# Tuning a nanobody against an FeS assembly SUF system protein

The target is an FeS assembly SUF system protein from Flavobacteriaceae, possibly a single domain of it. The SUF system builds iron-sulfur clusters.

Target sequence: MENLEKENQIIDQLKMVYDPEIPVNVYDLGLIYDCKILAEDRVEILMTLTSPSCAMAGMIVDEVRERVSELDFIKKTTVELTWDPPWDKILMSDEALLLLGFM

Starting nanobody: QVQLVETGGGLVQPGGSLRLSCTASGFVSIIIPMTWYRQAPGKQRELVAVIRRANGSTNYTDSVRGRFTISRDNTKNMVYLQMNSLKPEDTAVYYCNVLGSKSWGQGTQVTVSS

Computed backbone of the complex, before any changes:
Amino acid sequence: MENLEKENQIIDQLKMVYDPEIPVNVYDLGLIYDCKILAEDRVEILMTLTSPSCAMAGMIVDEVRERVSELDFIKKTTVELTWDPPWDKILMSDEALLLLGFM
Amino acid sequence: QVQLVETGGGLVQPGGSLRLSCTASGFVSIIIPMTWYRQAPGKQRELVAVIRRANGSTNYTDSVRGRFTISRDNTKNMVYLQMNSLKPEDTAVYYCNVLGSKSWGQGTQVTVSS
């Protein structure tokens, strides 16, 4: 119950972070692979990018960490990148698919 | 931690149907979509279907669209894959997963053969 509200607030923050190449936020692109709300108000996020060679990777990771850390119930956010499994376009939300012309 | 167990595989004739089940034990975040993957012998695991917890939306790879349906039962912490009009090329081990999990279950074998 309380975790559901926390998760919804985290989603709202993730939707503020945009991919530099694709005009869609990281959540709607399906780039968020894991999100753990841990003891002592810690959050661990595992995410990917649409391309493993993205030069902006560090900036995107930093922005995710900063935006999620803005939530009052969170004391520390860590963000880790992964390339496994590789990102796939079917991970995008309906909103993202519509915006990009796939629907 | 989340533990995922796949069941429902079997041997079926072309054109037949199977329903796979995935039982999740443990917490599954609404942030993370749930997925079905498959791996045929000698091939890489491929994403087959996705369901998002937040709004219930689904998506499928082109080779299964219109034949497979992913669904979930939030009250039982279960995910399903209804597979209709099965073809020999659907033969694979099927895995459910929470996206980004590094721990895969044993999967369930689906074999489509005449």
């Amino acid at each position: 119950m309380e975790n559901l509200e926390k998760e919804n607030q985290i989603i709202d923050q993730l939707k503020m972070v945009y991919d530099p190449e694709i005009p869609v936020n990281v959540y709607d692109l399906g780039l968020i692979y894991d999100c753990k709300i841990l003891a002592e108000d810690r959050v661990e996020i595992l995410m990917t990018l649409t391309s493993p060679s993205c030069a902006m990777a560090g900036m995107i990771v930093d922005e995710v960490r900063e935006r999620v850390s803005e939530l009052d119930f969170i004391k520390k956010t860590t963000v880790e990148l992964t390339w496994d499994p590789p990102w796939d376009k079917i991970l995008m939300s309906d909103e993202a698919l519509l915006l990009l012309g796939f629907m | 931690q989340v533990q995922l167990v796949e069941t429902g595989g079997g041997l079926v004739q072309p054109g037949g149907s199977l329903r796979l089940s995935c039982t999740a034990s443990g917490f599954v975040s609404i942030i993370i979509p749930m997925t079905w993957y498959r791996q045929a012998p000698g091939k890489q695991r491929e994403l087959v279907a996705v369901i998002r917890r937040a709004n219930g939306s689904t998506n499928y790879t082109d080779s299964v669209r219109g034949r497979f349906t992913i669904s979930r039962d939030n009250t039982k912490n279960m995910v399903y894959l209804q597979m209709n009009s099965l073809k020999p090329e659907d033969t694979a081990v099927y895995y459910c997963n929470v996206l980004g999990s590094k721990s895969w279950g044993q999967g369930t074998q689906v074999t489509v053969s005449s």

The site spans the target's first helix around Glu7, a strand carrying Tyr33 and Asp34, and the stretch from Pro85 to Ser93. Numbering runs sequentially along each chain, without an antibody scheme, and mutations are always in the binder. Every structure and binding outcome here is a computed prediction, not a laboratory measurement.

## Step 1: Ile30Thr + Ala54Arg

Ile30, in CDR1, rests against target Leu4 and Glu7, hydrogen bonding to the latter through its backbone. Ala54, in CDR2, only grazes target Tyr27. When both mutations enter the starting design, predicted binding improves, making this the running best.

Thr30 adds a side-chain hydrogen bond to Glu7, while Arg54 hydrogen bonds to target Asn8 and lies against Ile11. Both plausibly suit a helix rich in polar groups, though their contributions can't be separated.

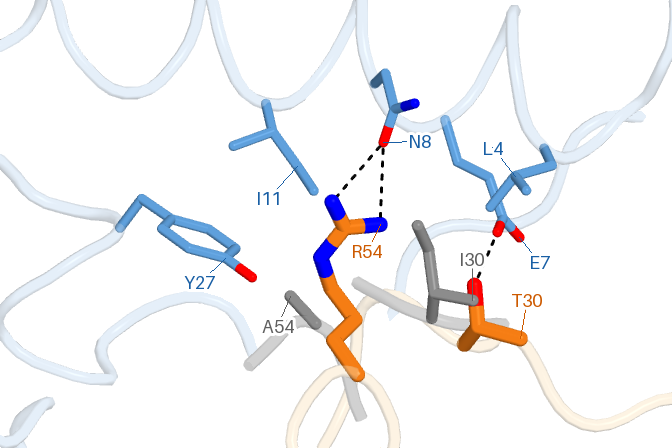
Ile30Thr + Ala54Arg near target Glu7, Asn8 and Ile11, with old side chains gray, new ones orange and target residues blue. Each close-up shows one of several predicted models, with close polar atoms joined by dashes; the text goes by what most predictions agree on, which may be fewer bonds.

## Step 2: Ser29Asp + Ile31Thr

In CDR1, Ser29 hydrogen bonds to target Glu7, and Ile31 nestles against Glu7, Ile10, Ile11 and Cys35. Put simply, the pair is predicted to make the binder stick far less tightly.

Asp29 finds no stable partner, Thr31 touches only Glu7, and Thr30 loses its bonds to that residue. Charge repulsion and lost hydrophobic packing are both likely costs in this pose.

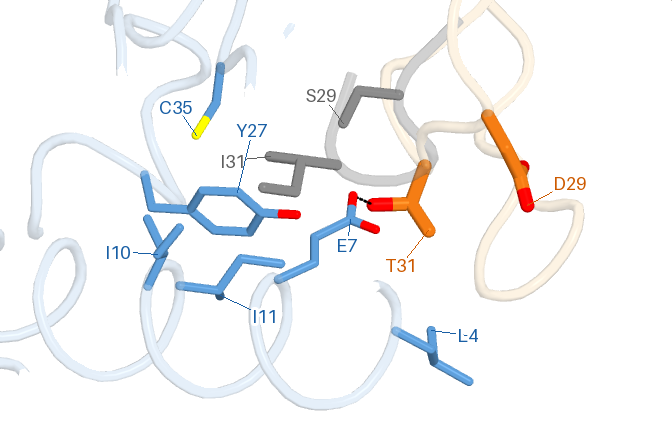
Ser29Asp + Ile31Thr near target Glu7, Ile10, Ile11 and Cys35.

## Step 3: Phe27Met + Arg54Trp + Leu99Ser

Phe27 in CDR1 brushes target Asn3 and Glu7, Arg54 holds Asn8 and Ile11, and Leu99 in CDR3 skims Asp34. With these mutations, the model suggests the binder may well bind less avidly.

Met27 makes no lasting contact, and Trp54 and Ser99 hardly reach the target. Arginine's hold on the helix is the most visible loss, and may explain the decline.

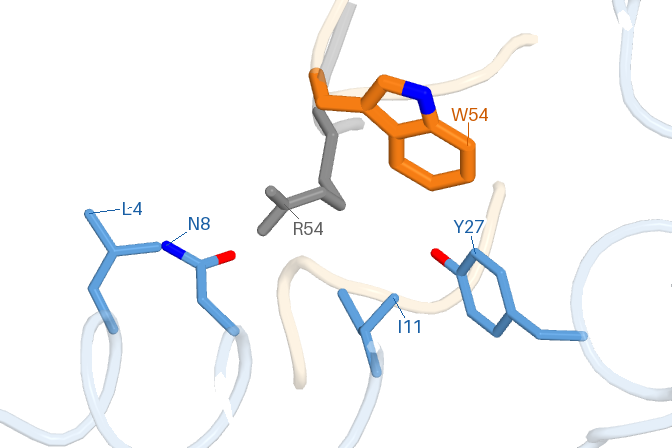
Arg54Trp near target Asn8, Ile11 and Tyr27.

## Step 4: Pro33Ile + Arg52Tyr

Pro33, in CDR1, has no consistent contact. Arg52, in CDR2, hydrogen bonds to the backbone of target Ile90 and Met92 and leans on Ser93. When both mutations are introduced, predicted binding improves, and they join the running best.

The pose shifts. Ile33 settles on target Leu91, while Tyr52 packs against Tyr27 and Ser93 and hydrogen bonds to the backbone of Tyr27, Gly30, Leu91 and Ser93. Tyrosine appears to bridge two segments of the target. Meanwhile, binder Thr30 moves to target Cys35, and Ile31 leaves Glu7.

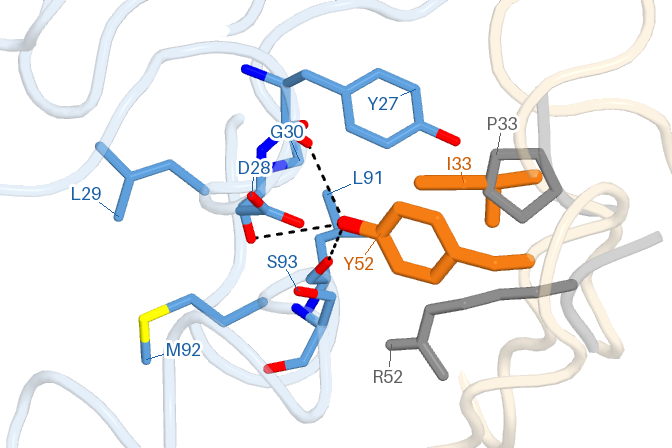
Pro33Ile + Arg52Tyr near target Tyr27, Gly30, Leu91 and Ser93.

## Step 5: Tyr52Ile + Ser57Arg + Leu99Phe

Tyr52 forms that bridge, Ser57 in CDR2 hydrogen bonds to target Asp94, and Leu99 now sits on target Tyr33 and Leu91. This trio is predicted to loosen the binder's grip greatly.

The pose moves again. Ile52 scarcely reaches target Tyr27, and Arg57 rests on Ser93 without bonding to Asp94. Phe99 adds contact with target Pro85, apparently too little to offset the missing hydrogen bonds.

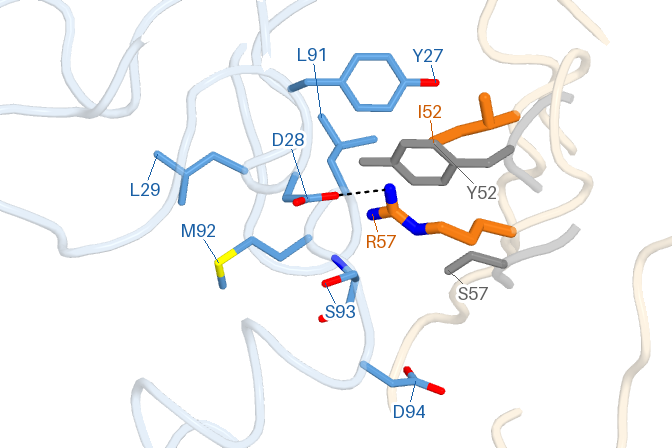
Tyr52Ile + Ser57Arg near target Tyr27, Leu91, Ser93 and Asp94.

## Step 6: Thr30Ser + Tyr52Phe

Thr30 touches target Cys35 and bonds to its backbone, while Tyr52 bonds to the backbone around Gly30 and Leu91. With this pair, the binder is expected to bind less avidly.

Ser30 switches to target Glu7, and Phe52 merely brushes Leu91. Phenylalanine is tyrosine without the hydroxyl, so that group probably seats the ring, although Thr30Ser may share the blame.

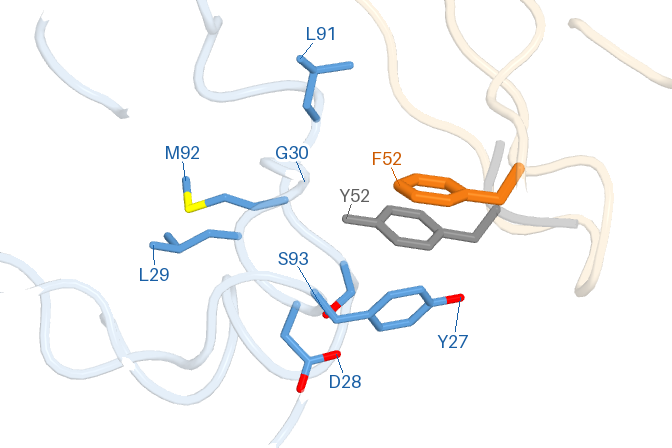
Tyr52Phe near target Tyr27, Gly30, Leu91 and Ser93.

## Step 7: Tyr52Asn + Leu99Tyr

Tyr52 spans target Tyr27 and Ser93, and Leu99 covers target Tyr33 and Leu91. When these mutations enter the running best, predicted binding declines sharply.

The model cannot place the binder reliably, so there are no contacts to interpret. Asparagine may be too short for the bridge, or tyrosine too bulky at position 99.

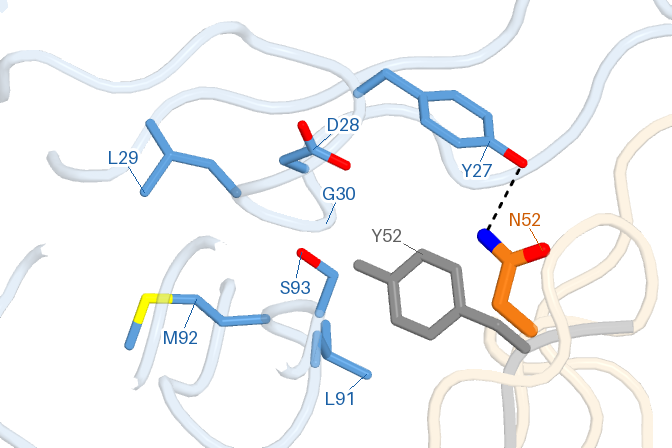
Tyr52Asn near target Tyr27, Gly30, Leu91 and Ser93.

## Step 8: Val28Ile + Lys102Gly

Val28, in CDR1, has no regular partner, and Lys102, in CDR3, only grazes target Asp84. Put simply, the binder is predicted to stick about as before, so the running best stands.

Neither new residue engages the target, and binder Thr30 trades Cys35 for Glu7. Both positions seem peripheral here.

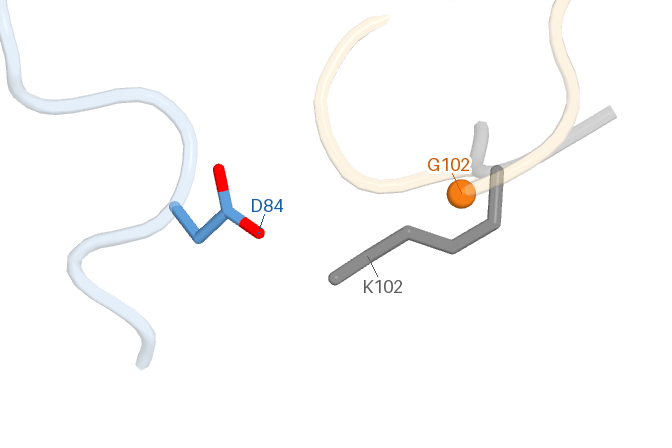
Lys102Gly near target Asp84.

## Step 9: Leu99Val + Lys102Arg

Leu99 lies against target Tyr33 and Leu91, with Lys102 at the fringe of Asp84. With these mutations, the model suggests the binder may well bind much as before, and neither is kept.

Val99 retains Tyr33 but loses Leu91, and Arg102 finds no partner. A smaller aliphatic residue seems adequate at 99, perhaps helped by new CDR1 contacts with target Asp34 and Lys36.

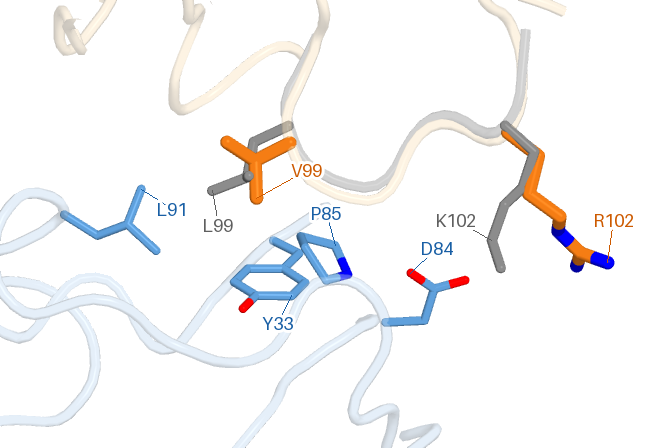
Leu99Val + Lys102Arg near target Tyr33, Asp84 and Leu91.

## Step 10: Ile33Phe + Arg54Asp

Ile33 rests on target Leu91, and Arg54 on Asn8 and Ile11. When both are replaced, computed binding falls steeply.

Phe33 still touches Leu91, but Asp54 abandons the helix for a hydrogen bond to target Tyr27. Binder Tyr52 loses its backbone bonds to Tyr27 and Gly30. The larger ring may crowd it, and aspartate seems a poor match for this acidic neighborhood.

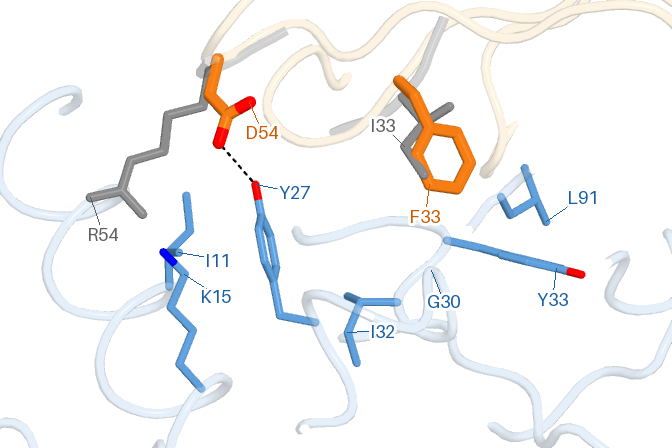
Ile33Phe + Arg54Asp near target Ile11, Tyr27, Gly30 and Leu91.

## Step 11: Thr30Gly + Ile32Asp + Ile33Leu

In CDR1, Thr30 holds target Cys35, Ile32 packs against the target's own Ile32 and Asp34, and Ile33 meets Leu91. These mutations are predicted to make the binder stick much less tightly.

Gly30 makes a backbone bond to target Glu7, but Asp32 disengages and Leu33 only skims target Gly30 and Leu91. Binder Tyr52 again loses part of its bonding. Putting a carboxylate beside target Asp34, in place of hydrophobic packing, is a likely culprit.

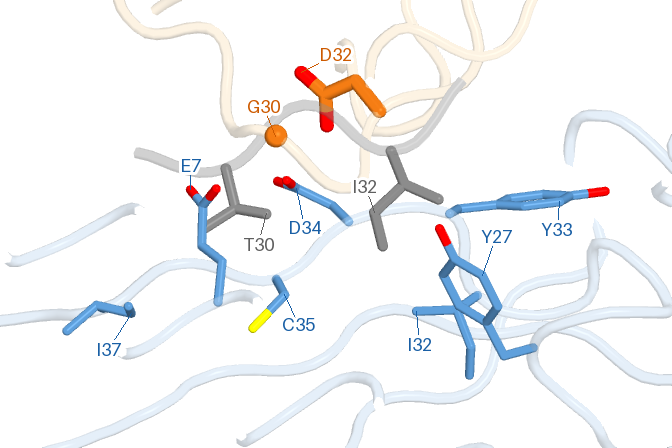
Thr30Gly + Ile32Asp near target Glu7, Ile32, Asp34 and Cys35.

## Step 12: Thr30Ser + Tyr52Asn + Arg54Ile

Thr30 bonds to target Cys35, Tyr52 bridges the Tyr27 and Leu91 segments, and Arg54 grips Asn8 and Ile11. With all three changed, the binder is expected to bind far less avidly.

Ser30 and Ile54 make only glancing contacts, and Asn52 bonds to target Tyr27 alone. Binder Ile32 and Ile33 lose their packing too, suggesting that the shorter side chains leave the whole interface poorly seated.

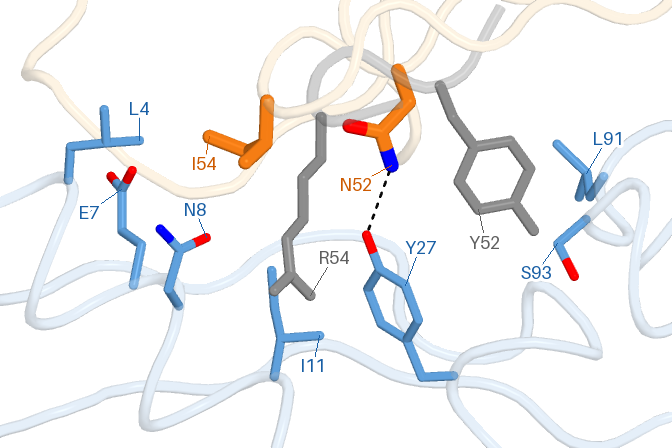
Tyr52Asn + Arg54Ile near target Asn8, Ile11, Tyr27 and Leu91.

## Step 13: Ile33Thr + Asn59Tyr

Ile33 packs against target Leu91, while Asn59, in CDR2, touches Ile90 and hydrogen bonds to its backbone. When this pair is introduced, predicted binding drops heavily.

No trustworthy pose emerges, so the cause is uncertain. Threonine offers Leu91 less hydrophobic surface, and tyrosine may not fit where asparagine does.

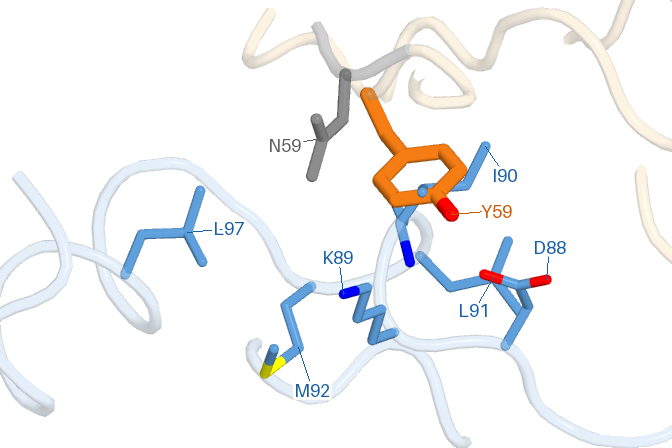
Asn59Tyr near target Ile90 and Leu91, with the variant overlaid on the earlier design's pose.

## Step 14: Ser29Asp + Lys102Gly

Ser29 now brushes target Cys35, Lys36 and Ile37, and Lys102 brushes Asp84. Put simply, the pair is predicted to make the binder stick less tightly.

Neither replacement holds a contact, and binder Ile32, Val50 and Tyr52 each lose some of theirs. Since Lys102Gly is tolerated in step 8, suspicion falls on Asp29, whose charge may clash with the target's nearby acidic residues.

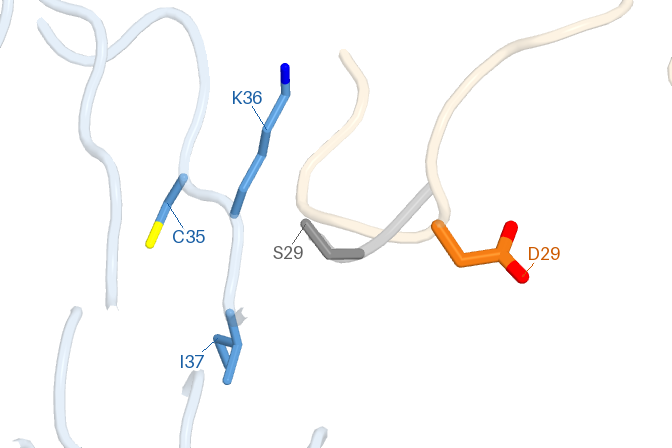
Ser29Asp near target Cys35, Lys36 and Ile37.

## Step 15: Ile33Tyr + Leu99Tyr

Ile33 and Leu99 both touch target Leu91, and Leu99 also meets target Tyr33. With tyrosine at both positions, the model suggests the binder may well bind far less avidly.

The binder's Tyr33 bonds to the backbone of target Gly30 and packs against target Tyr33 and Leu91, while Tyr99 covers target Tyr33 and Pro85. Yet binder Tyr52 loses its backbone bond and packing with Tyr27. The new rings seem to win contacts by displacing more valuable ones.

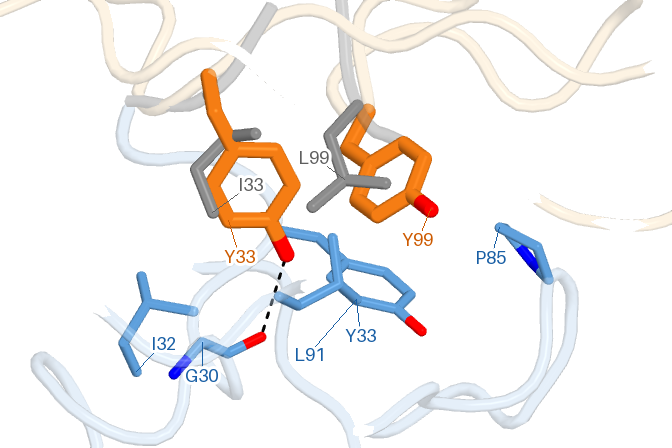
Ile33Tyr + Leu99Tyr near target Gly30, Tyr33, Pro85 and Leu91.

## Step 16: Arg53Thr + Arg54Ile

In CDR2, Arg53 forms a salt bridge with target Glu7, and Arg54 engages Asn8 and Ile11. When both mutations enter the running best, predicted binding declines.

Thr53 makes no steady contact, Ile54 only skims the helix, and CDR1 slides toward target Ile37. Removing both arginines leaves this loop without a polar hold on the helix, a likely reason for the drop.

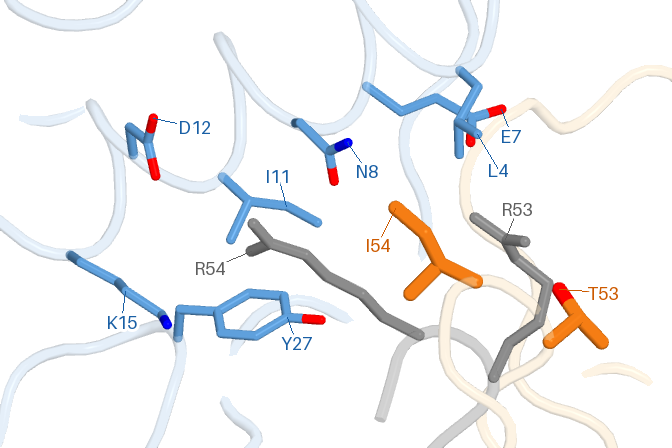
Arg53Thr + Arg54Ile near target Glu7, Asn8 and Ile11.

## Step 17: Ile31Pro + Arg53Val + Lys102Gly

Ile31 has no stable contact in this pose, Arg53 pairs with target Glu7, and Lys102 grazes Asp84. This trio is predicted to make the binder stick more tightly, and it becomes the running best.

None of the new residues holds the target, so their contacts don't explain the gain. Elsewhere, binder Thr30 returns from Cys35 to Glu7, Val28 meets target Lys36, Ile32 reaches Tyr27, and Arg54 takes over the salt bridge to Glu7. Proline may stiffen CDR1 in a useful shape, but no variant isolates it.

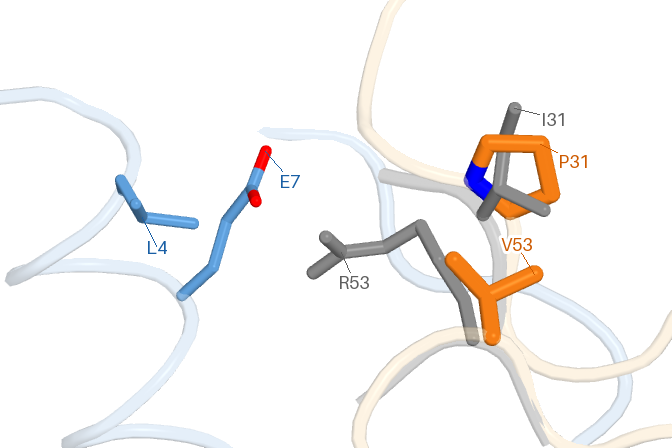
Ile31Pro + Arg53Val near target Leu4 and Glu7.

## What this target wants

The best design combines steps 1, 4 and 17: Ile30Thr + Ile31Pro + Pro33Ile + Arg52Tyr + Arg53Val + Ala54Arg + Lys102Gly. It is predicted to bind far better than the start, with a confidently modelled interface.

Final sequence: QVQLVETGGGLVQPGGSLRLSCTASGFVSTPIIMTWYRQAPGKQRELVAVIYVRNGSTNYTDSVRGRFTISRDNTKNMVYLQMNSLKPEDTAVYYCNVLGSGSWGQGTQVTVSS

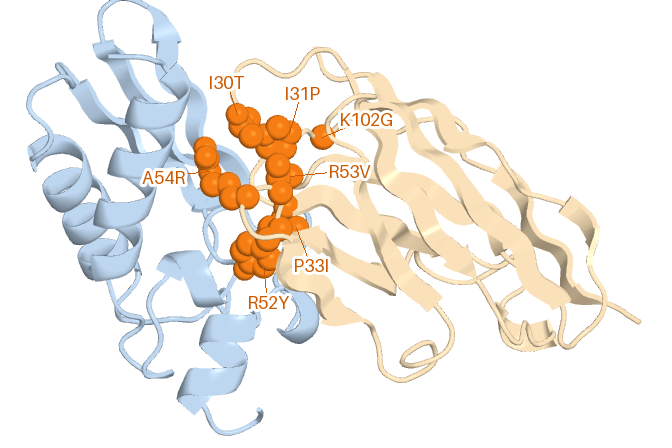
The final complex, with the target pale blue, the binder pale orange and side chains that differ from the start as orange spheres.

Because mutations come in groups, individual preferences are inferences. The predictions favor tyrosine at binder position 52, its ring against target Tyr27 and Ser93 and its hydroxyl available to nearby backbone. On the first helix, they favor Arg54 reaching target Glu7, Asn8 and Ile11, with Thr30 also bonding to Glu7. Arginine at 53 and lysine at 102 appear dispensable.

Around target Leu91, the favored side chains are aliphatic: binder Ile33, Leu47, Val50 and Leu99, with valine tolerated at 99. Binder Ile32 adds packing against target Tyr27, Ile32 and Asp34, while the small polar Ser57 and Asn59 bond to target Asp94 and Ile90.

The predictions argue against aspartate at binder positions 29, 32 or 54, aromatic rings at 33 or 99, and mutations that unseat Tyr52, even when they bring new contacts of their own.